Nanobody replacements against an Oligoflexus acylphosphatase

Target, acylphosphatase from Oligoflexus: MGKVAKRYYFKGRVQGVGFRYHTHSIAAAFPVQGFVQNLPDGRVEMHAEGEEEVLAALVEAIQDRFTGYIHSYEVQDVTALQLKGFEIRR

Starting nanobody, numbered sequentially like the target: QVQLQESGGGLVQAGGSLRLSCAVSGIPVSLILNYWYRQAPGKQRELVAIIFLGGSTYYADSAKGRFTISRDNTKNTVYLQMDNLKPEDTAVYYCNAVYLFNSYWGQGTQVTVSS

The two are predicted to dock like this:
């Protein structure tokens, strides 16, 4: 029972720079499910399900890959959607 | 140009230890996100450990408590210390570096753990 679901909202130079593509590639290395998509307000939303330690490592890998691009992010605990993979949504 | 060279693999008895090295040239190790992966015969390549830019670490469940990733900025080298080795740890181990959206791989080093 260690699995949680979280929603992340990344702000900064995060659209038009391959953010969703690289995030998908990074997430593939972790035991996580979820999705990533652009929001109309310029943010990128990521939904991720997995153990809390794993989600923390995923976010740290994303921040390291995008050093200088992410200005801030917000995180919310959410209800799991029980997704089977990690996908890019439009 | 960025190059990675793994070393330190070999044959070891179960319960033994090995230290893998990944010598990095072309870029300081302090600027890269370093991964260790492994691939056993007939299996998919799997993540073993990460060392992040800030020095924090992550381990896959199969490595937790037995393996330690570290780096030495003066030798420009990343290490994977592997203790209490088991036959299921037998694989080719690969060093991977990520820098400026590019991914660089070493050639791999074979680790064989006999029972």
């Amino acid at each position: 029972m260690g699995k949680v679901a979280k929603r992340y909202y990344f702000k900064g130079r995060v659209q038009g720079v391959g953010f969703r593509y690289h995030t998908h590639s990074i997430a593939a290395a972790f035991p996580v499910q979820g999705f990533v998509q652009n929001l109309p307000d310029g943010r990128v939303e990521m939904h991720a399900e997995g153990e809390e330690e794993v989600l923390a490592a995923l976010v740290e890998a994303i921040q390291d890959r995008f050093t200088g691009y992410i200005h801030s992010y917000e995180v919310q605990d959410v209800t799991a959607l029980q997704l089977k993979g990690f996908e890019i949504r439009r | 140009q960025v190059q990675l060279q793994e070393s330190g693999g070999g044959l070891v008895q179960a319960g033994g230890s090995l230290r893998l090295s990944c010598a990095v040239s072309g870029i300081p190790v302090s600027l890269i996100l370093n991964y260790w992966y492994r691939q056993a015969p007939g299996k998919q390549r799997e993540l073993v450990a990460i060392i992040f830019l800030g020095g924090s670490t992550y381990y896959a469940d199969s490595a937790k408590g037995r393996f330690t990733i570290s780096r030495d900025n003066t030798k420009n080298t990343v290490y994977l210390q592997m203790d209490n080795l088991k036959p299921e740890d037998t694989a080719v181990y690969y060093c991977n570096a990520v820098y400026l959206f590019n991914s660089y791989w070493g050639q791999g080093t074979q680790v064989t753990v006999s029972s």

Every structure and binding outcome here is computed, not measured.

Q: In the nanobody's CDR2, F52 lies against target helix residues A57, E60, A61 and D64. What does F52H do?

A: It is predicted to impair binding severely, and no reliable complex emerges. Histidine is smaller and more polar, so it probably cannot replace a phenyl ring covering the exposed alanines. The starting nanobody remains the best design so far.

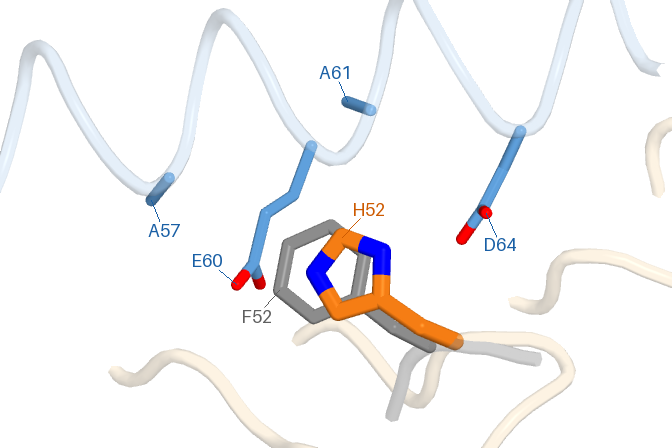
F52H beside target A57, E60, A61 and D64, with the old side chain gray, the new one orange and target residues blue. In every panel, a dashed line is a polar contact in that particular model; the text goes by what most predictions agree on, which may be fewer bonds.

Q: In CDR2, S56 hydrogen-bonds to target E60, and Y58 rests on target F30, V54 and A57. In CDR3, V98 touches target R65. How does S56K+Y58W+V98Y fare?

A: The mutant is strongly disfavored by the calculation, with no dependable placement on the target. All the new side chains are larger, so crowding may outweigh any attraction between lysine and target E60. No single replacement can be blamed.

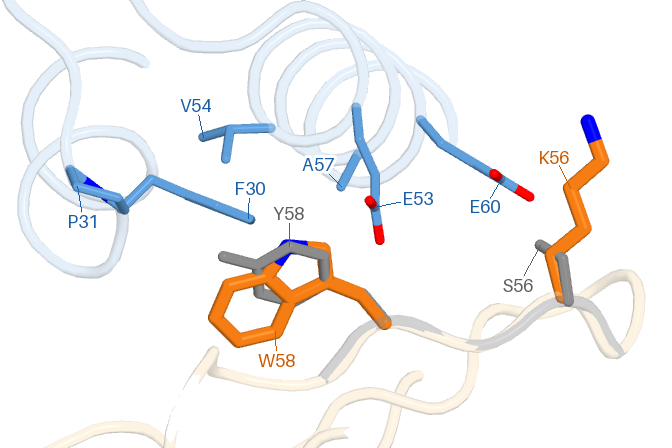
Y58W and S56K, overlaid on the earlier pose, with target F30, P31, E53, V54, A57 and E60.

Q: CDR2 residue L53 touches target D64 and hydrogen-bonds to it through the backbone. What follows from L53M+Y58T, which also changes the ring against target F30, V54 and A57?

A: A large predicted loss follows, and the binding mode becomes uncertain. Methionine keeps the backbone group and hydrophobic character of leucine. The likelier cause is threonine, which may be too short to cover the patch under the nanobody's Y58.

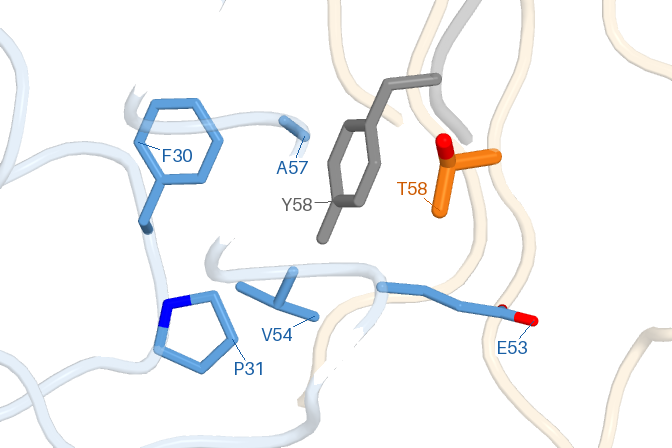
Y58T with target F30, P31, E53, V54 and A57.

Q: CDR3 residue F101 contacts target H22, R65, F66 and Y69. What about L53E+Y58R+F101N, which also alters the neighbors of target D64 and F30?

A: This is predicted to be highly deleterious, leaving no trustworthy complex. It removes two aromatic rings from partly hydrophobic surfaces and would put a negative charge near target D64. Any of these could contribute.

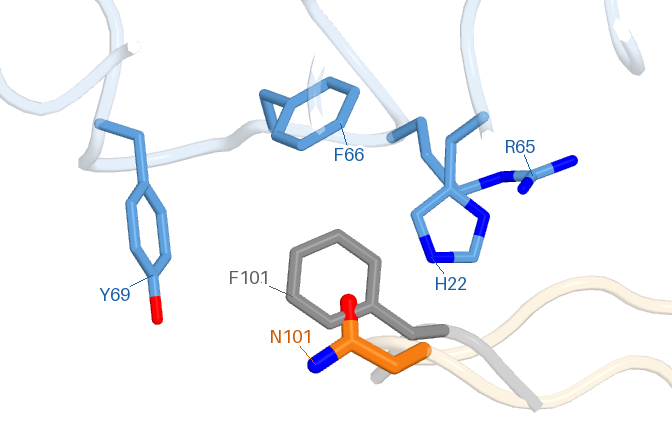
F101N, overlaid on the earlier pose, with target H22, R65, F66 and Y69.

Q: Nanobody F52 covers the helix around target A57 and A61, while F101 sits by target F66 and Y69. How does F52I+F101Y compare?

A: It is predicted to diminish binding sharply, and its docking is unresolved. Isoleucine is hydrophobic but branched, and may lack the broad face this helix seems to need. That fits the F52H result, although F101Y could share responsibility. The starting sequence stays.

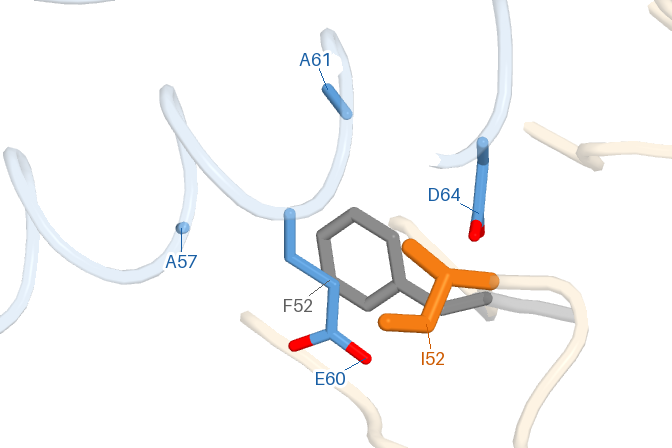
F52I, overlaid on the earlier pose, with target A57, E60, A61 and D64.

Q: Nanobody S56 hydrogen-bonds to target E60, and S103 in CDR3 has no stable contact. What does S56N+S103D do?

A: It is predicted to improve binding and becomes the best design so far. N56 keeps the hydrogen bond and also lies against target E60, while D103 forms a salt bridge with target R65. Elsewhere, nanobody L33 gains contact with target D64, and F101 leaves target H22. Both replacements suit their charged partners, but their shares cannot be separated.

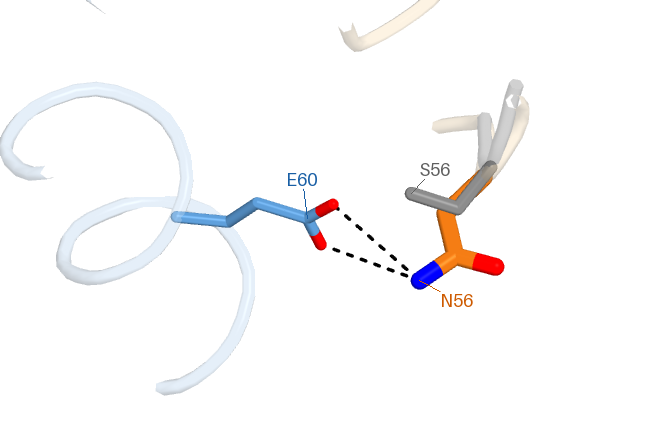
S56N with target E60.

Q: Y99 in CDR3 makes no lasting contact with the target. What is the effect of Y99K?

A: The result is a predicted gain, and K99 is carried forward. The lysine makes no lasting contact either, but its neighbor L100 now hydrogen-bonds through its backbone to target R65, including to that residue's backbone. Nanobody L33 picks up target A61, and F101 loses target F66. The effect is probably indirect, with CDR3 settling into a better arrangement.

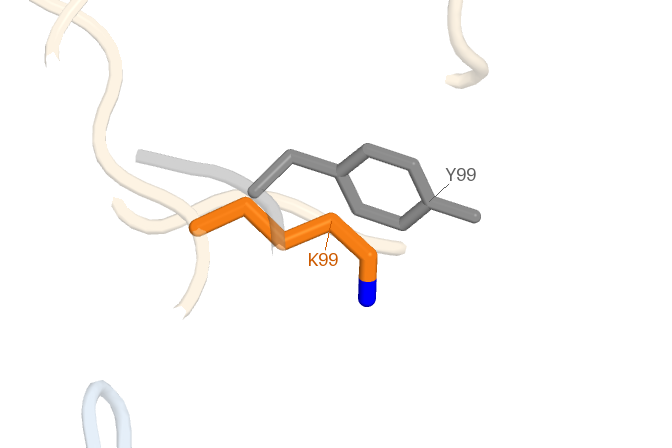
Y99K, with no target residue close enough to be drawn.

Q: Nanobody F52 covers the helix by target A57 and A61, N56 bonds to target E60, and D103 pairs with target R65. How does F52N+N56Y+D103Q fare?

A: The calculation heavily disfavors it and finds no convincing arrangement. Losing the phenyl ring may be enough, as F52H suggests. The bulky tyrosine near target E60 and the missing charge opposite target R65 could add to the cost.

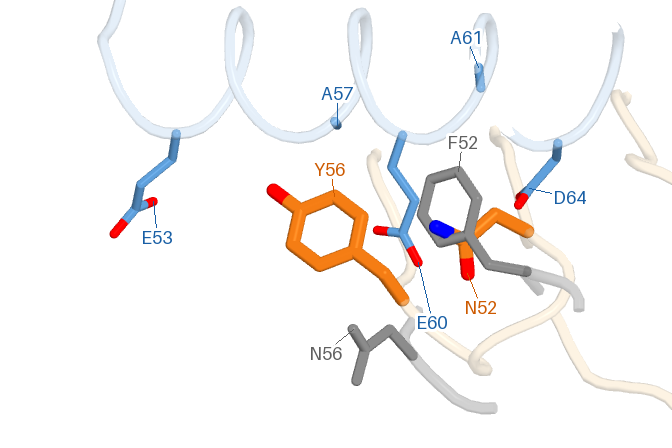
F52N and N56Y with target E53, A57, E60, A61 and D64.

Q: P28 and N34 in CDR1 and G54 in CDR2 all lack persistent target contacts. What comes of P28S+N34T+G54S?

A: The mutant is predicted to boost binding and becomes the best design so far. Nanobody S54 donates a new hydrogen bond to target E60, while S28 and T34 still make no regular contact. A small hydroxyl beside a carboxylate is the most visible explanation, though the CDR1 replacements might help by shaping their loop.

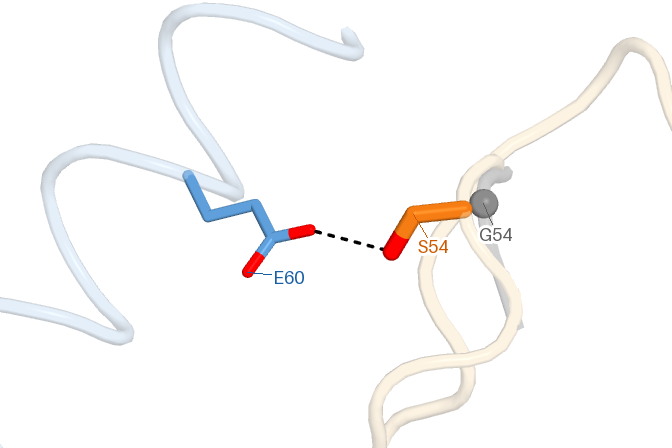
G54S with target E60.

Q: Nanobody L53 contacts target D64. L100 bonds to target R65 and now rests on target F66 and Y69, while F101 touches target V17. What does L53Y+L100Y+F101V do?

A: It is predicted to impair binding and is not kept. Y53 retains its hold on target D64 and adds target T67, and V101 trades target V17 for H22. Y100 keeps target Y69 and some bonding to R65, but loses target F66 and the backbone-to-backbone hydrogen bond. Tyrosine may fit this spot less well than leucine, although it is not tested alone.

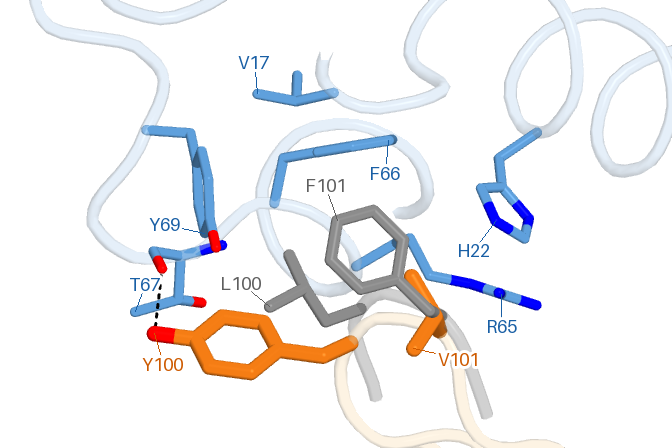
L100Y and F101V with target V17, H22, R65, F66, T67 and Y69.

Q: Nanobody Y58 lies on target F30, V54 and A57, and D103 forms a salt bridge to target R65. What happens with Y58T+D103W?

A: Predicted binding drops steeply, with no credible complex. Tryptophan cannot form the salt bridge, and threonine probably leaves the hydrophobic patch uncovered. Every mutant replacing Y58 has fared this badly, which points to the tyrosine, though each carries other replacements.

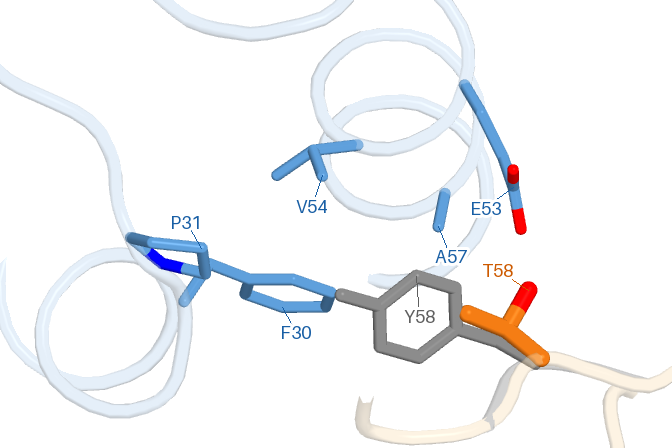
Y58T, overlaid on the earlier pose, with target F30, P31, E53, V54 and A57.

Q: Neither V29 nor T34 in CDR1 stays in contact with the target. How does V29A+T34I compare?

A: It is predicted to be neutral, so the best design so far is unchanged. The new side chains make no stable contact either, which probably explains why modest changes of size and polarity are tolerated.

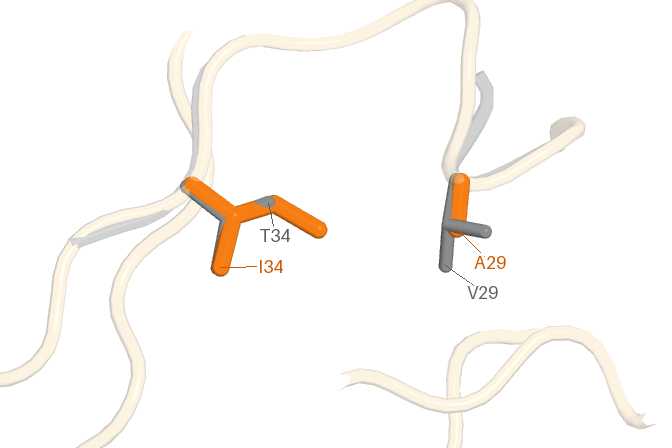
V29A and T34I, with no target residue close enough to be drawn.

Q: L33 in CDR1 touches target A61 and D64. Nanobody L100 engages target R65, F66 and Y69, and D103 pairs with target R65. What about L33F+L100I+D103S?

A: This is a predicted loss and is set aside. F33 keeps target D64 but exchanges A61 for R65, and S103 makes no lasting contact. I100, like Y100 earlier, loses target F66 and the backbone-to-backbone bond to target R65. The repeated pattern suggests that leucine's shape matters, though the other replacements may contribute.

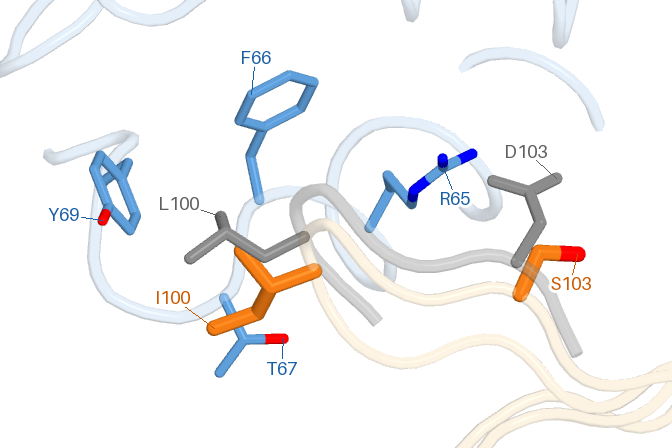
L100I and D103S with target R65, F66, T67 and Y69.

Q: I50 in CDR2 contacts target F30, and nanobody F101 contacts target V17, both loop residues. What does I50M+F101Y do?

A: Predicted binding is about the same, and neither replacement is adopted. M50 still meets target F30, while Y101 stays against target V17 and adds a hydrogen bond to its backbone. Both keep their hydrophobic contacts, and the extra bond brings no evident benefit. This tolerance makes F52I the likelier problem in F52I+F101Y, although CDR3 sat differently then.

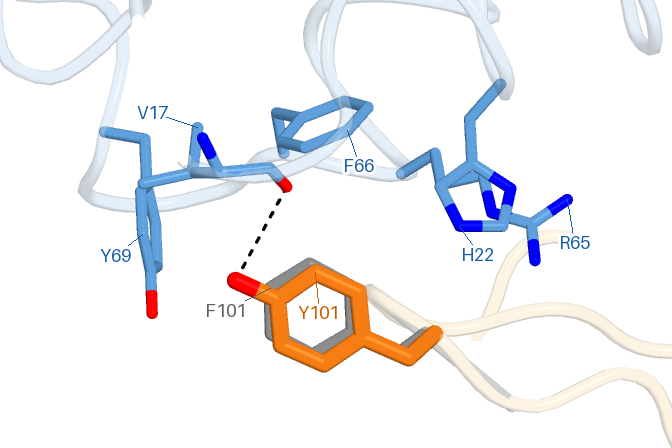
F101Y with target V17, H22, R65, F66 and Y69.

Q: Nanobody D103 makes a salt bridge with target R65. What is the effect of D103E?

A: It is predicted to be neutral, and aspartate stays. The longer glutamate only grazes target R65. A well-formed salt bridge therefore seems dispensable, although the retained negative charge may still help from a distance.

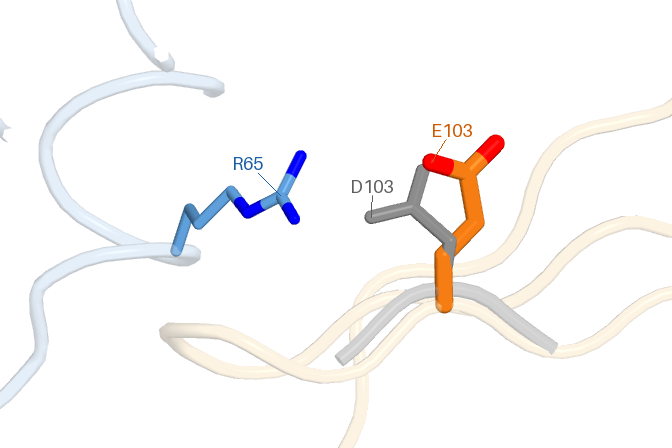
D103E with target R65.

Q: Y35 in CDR1 only brushes target I26 and A61. How does Y35D fare?

A: The calculation neither favors nor disfavors it, and it is not kept. D35 has no stable contact with the target. The tyrosine probably contributes little, in contrast to the closely fitted F52.

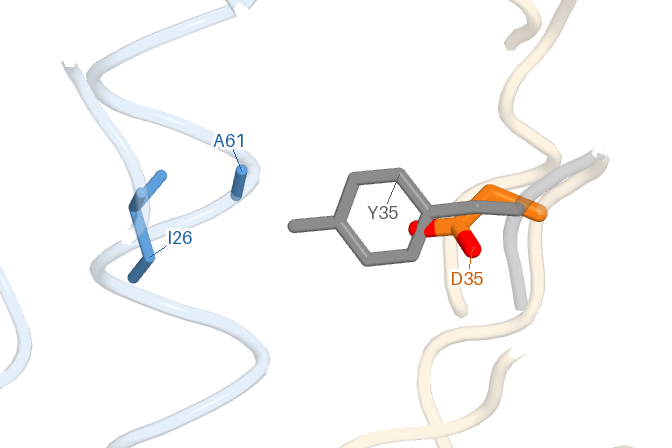
Y35D with target I26 and A61.

The best design overall combines S56N+S103D, Y99K and P28S+N34T+G54S. It is predicted to bind far better than the starting nanobody, with a confidently modelled interface.

Final nanobody: QVQLQESGGGLVQAGGSLRLSCAVSGISVSLILTYWYRQAPGKQRELVAIIFLSGNTYYADSAKGRFTISRDNTKNTVYLQMDNLKPEDTAVYYCNAVKLFNDYWGQGTQVTVSS

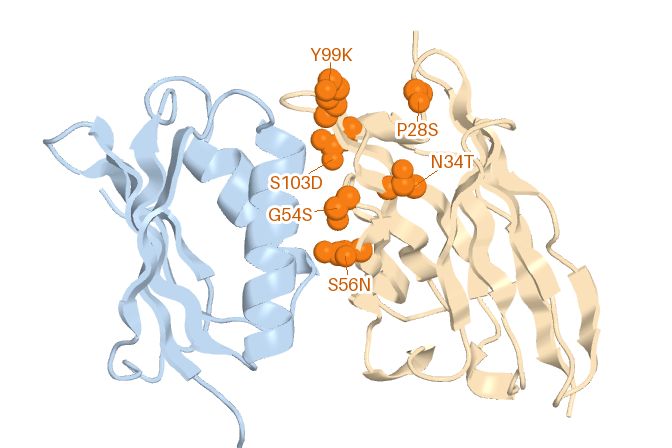
The final complex, with the target pale blue, the nanobody pale orange and side chains that differ from the start as orange spheres.

The predictions favor a binder that covers the target's helical face with aromatic rings: F52 over target A57, E60, A61 and D64, and Y58 over target F30, V54 and A57. Around them, nanobody L33 meets target A61 and D64, I50 meets target F30, and framework Y37 and L47 meet target A29. Position 50 appears to accept methionine too.

The target's acidic residues are matched by small hydrogen-bond donors at nanobody positions 54 and 56 for E60, the backbone of L53 for D64, and framework K64 for E53. In CDR3, the predictions favor lysine over tyrosine at 99, and leucine at 100, bonded through its backbone to target R65 and resting on target F66 and Y69. Nanobody V98 and an acidic residue at 103 also face target R65, and phenylalanine or tyrosine at 101 suits target V17.

The clearest thing to avoid is replacing nanobody F52. Mutants that change Y58 or L100, or put a long or bulky side chain at 56, are also disfavored, though that evidence comes only from combined replacements.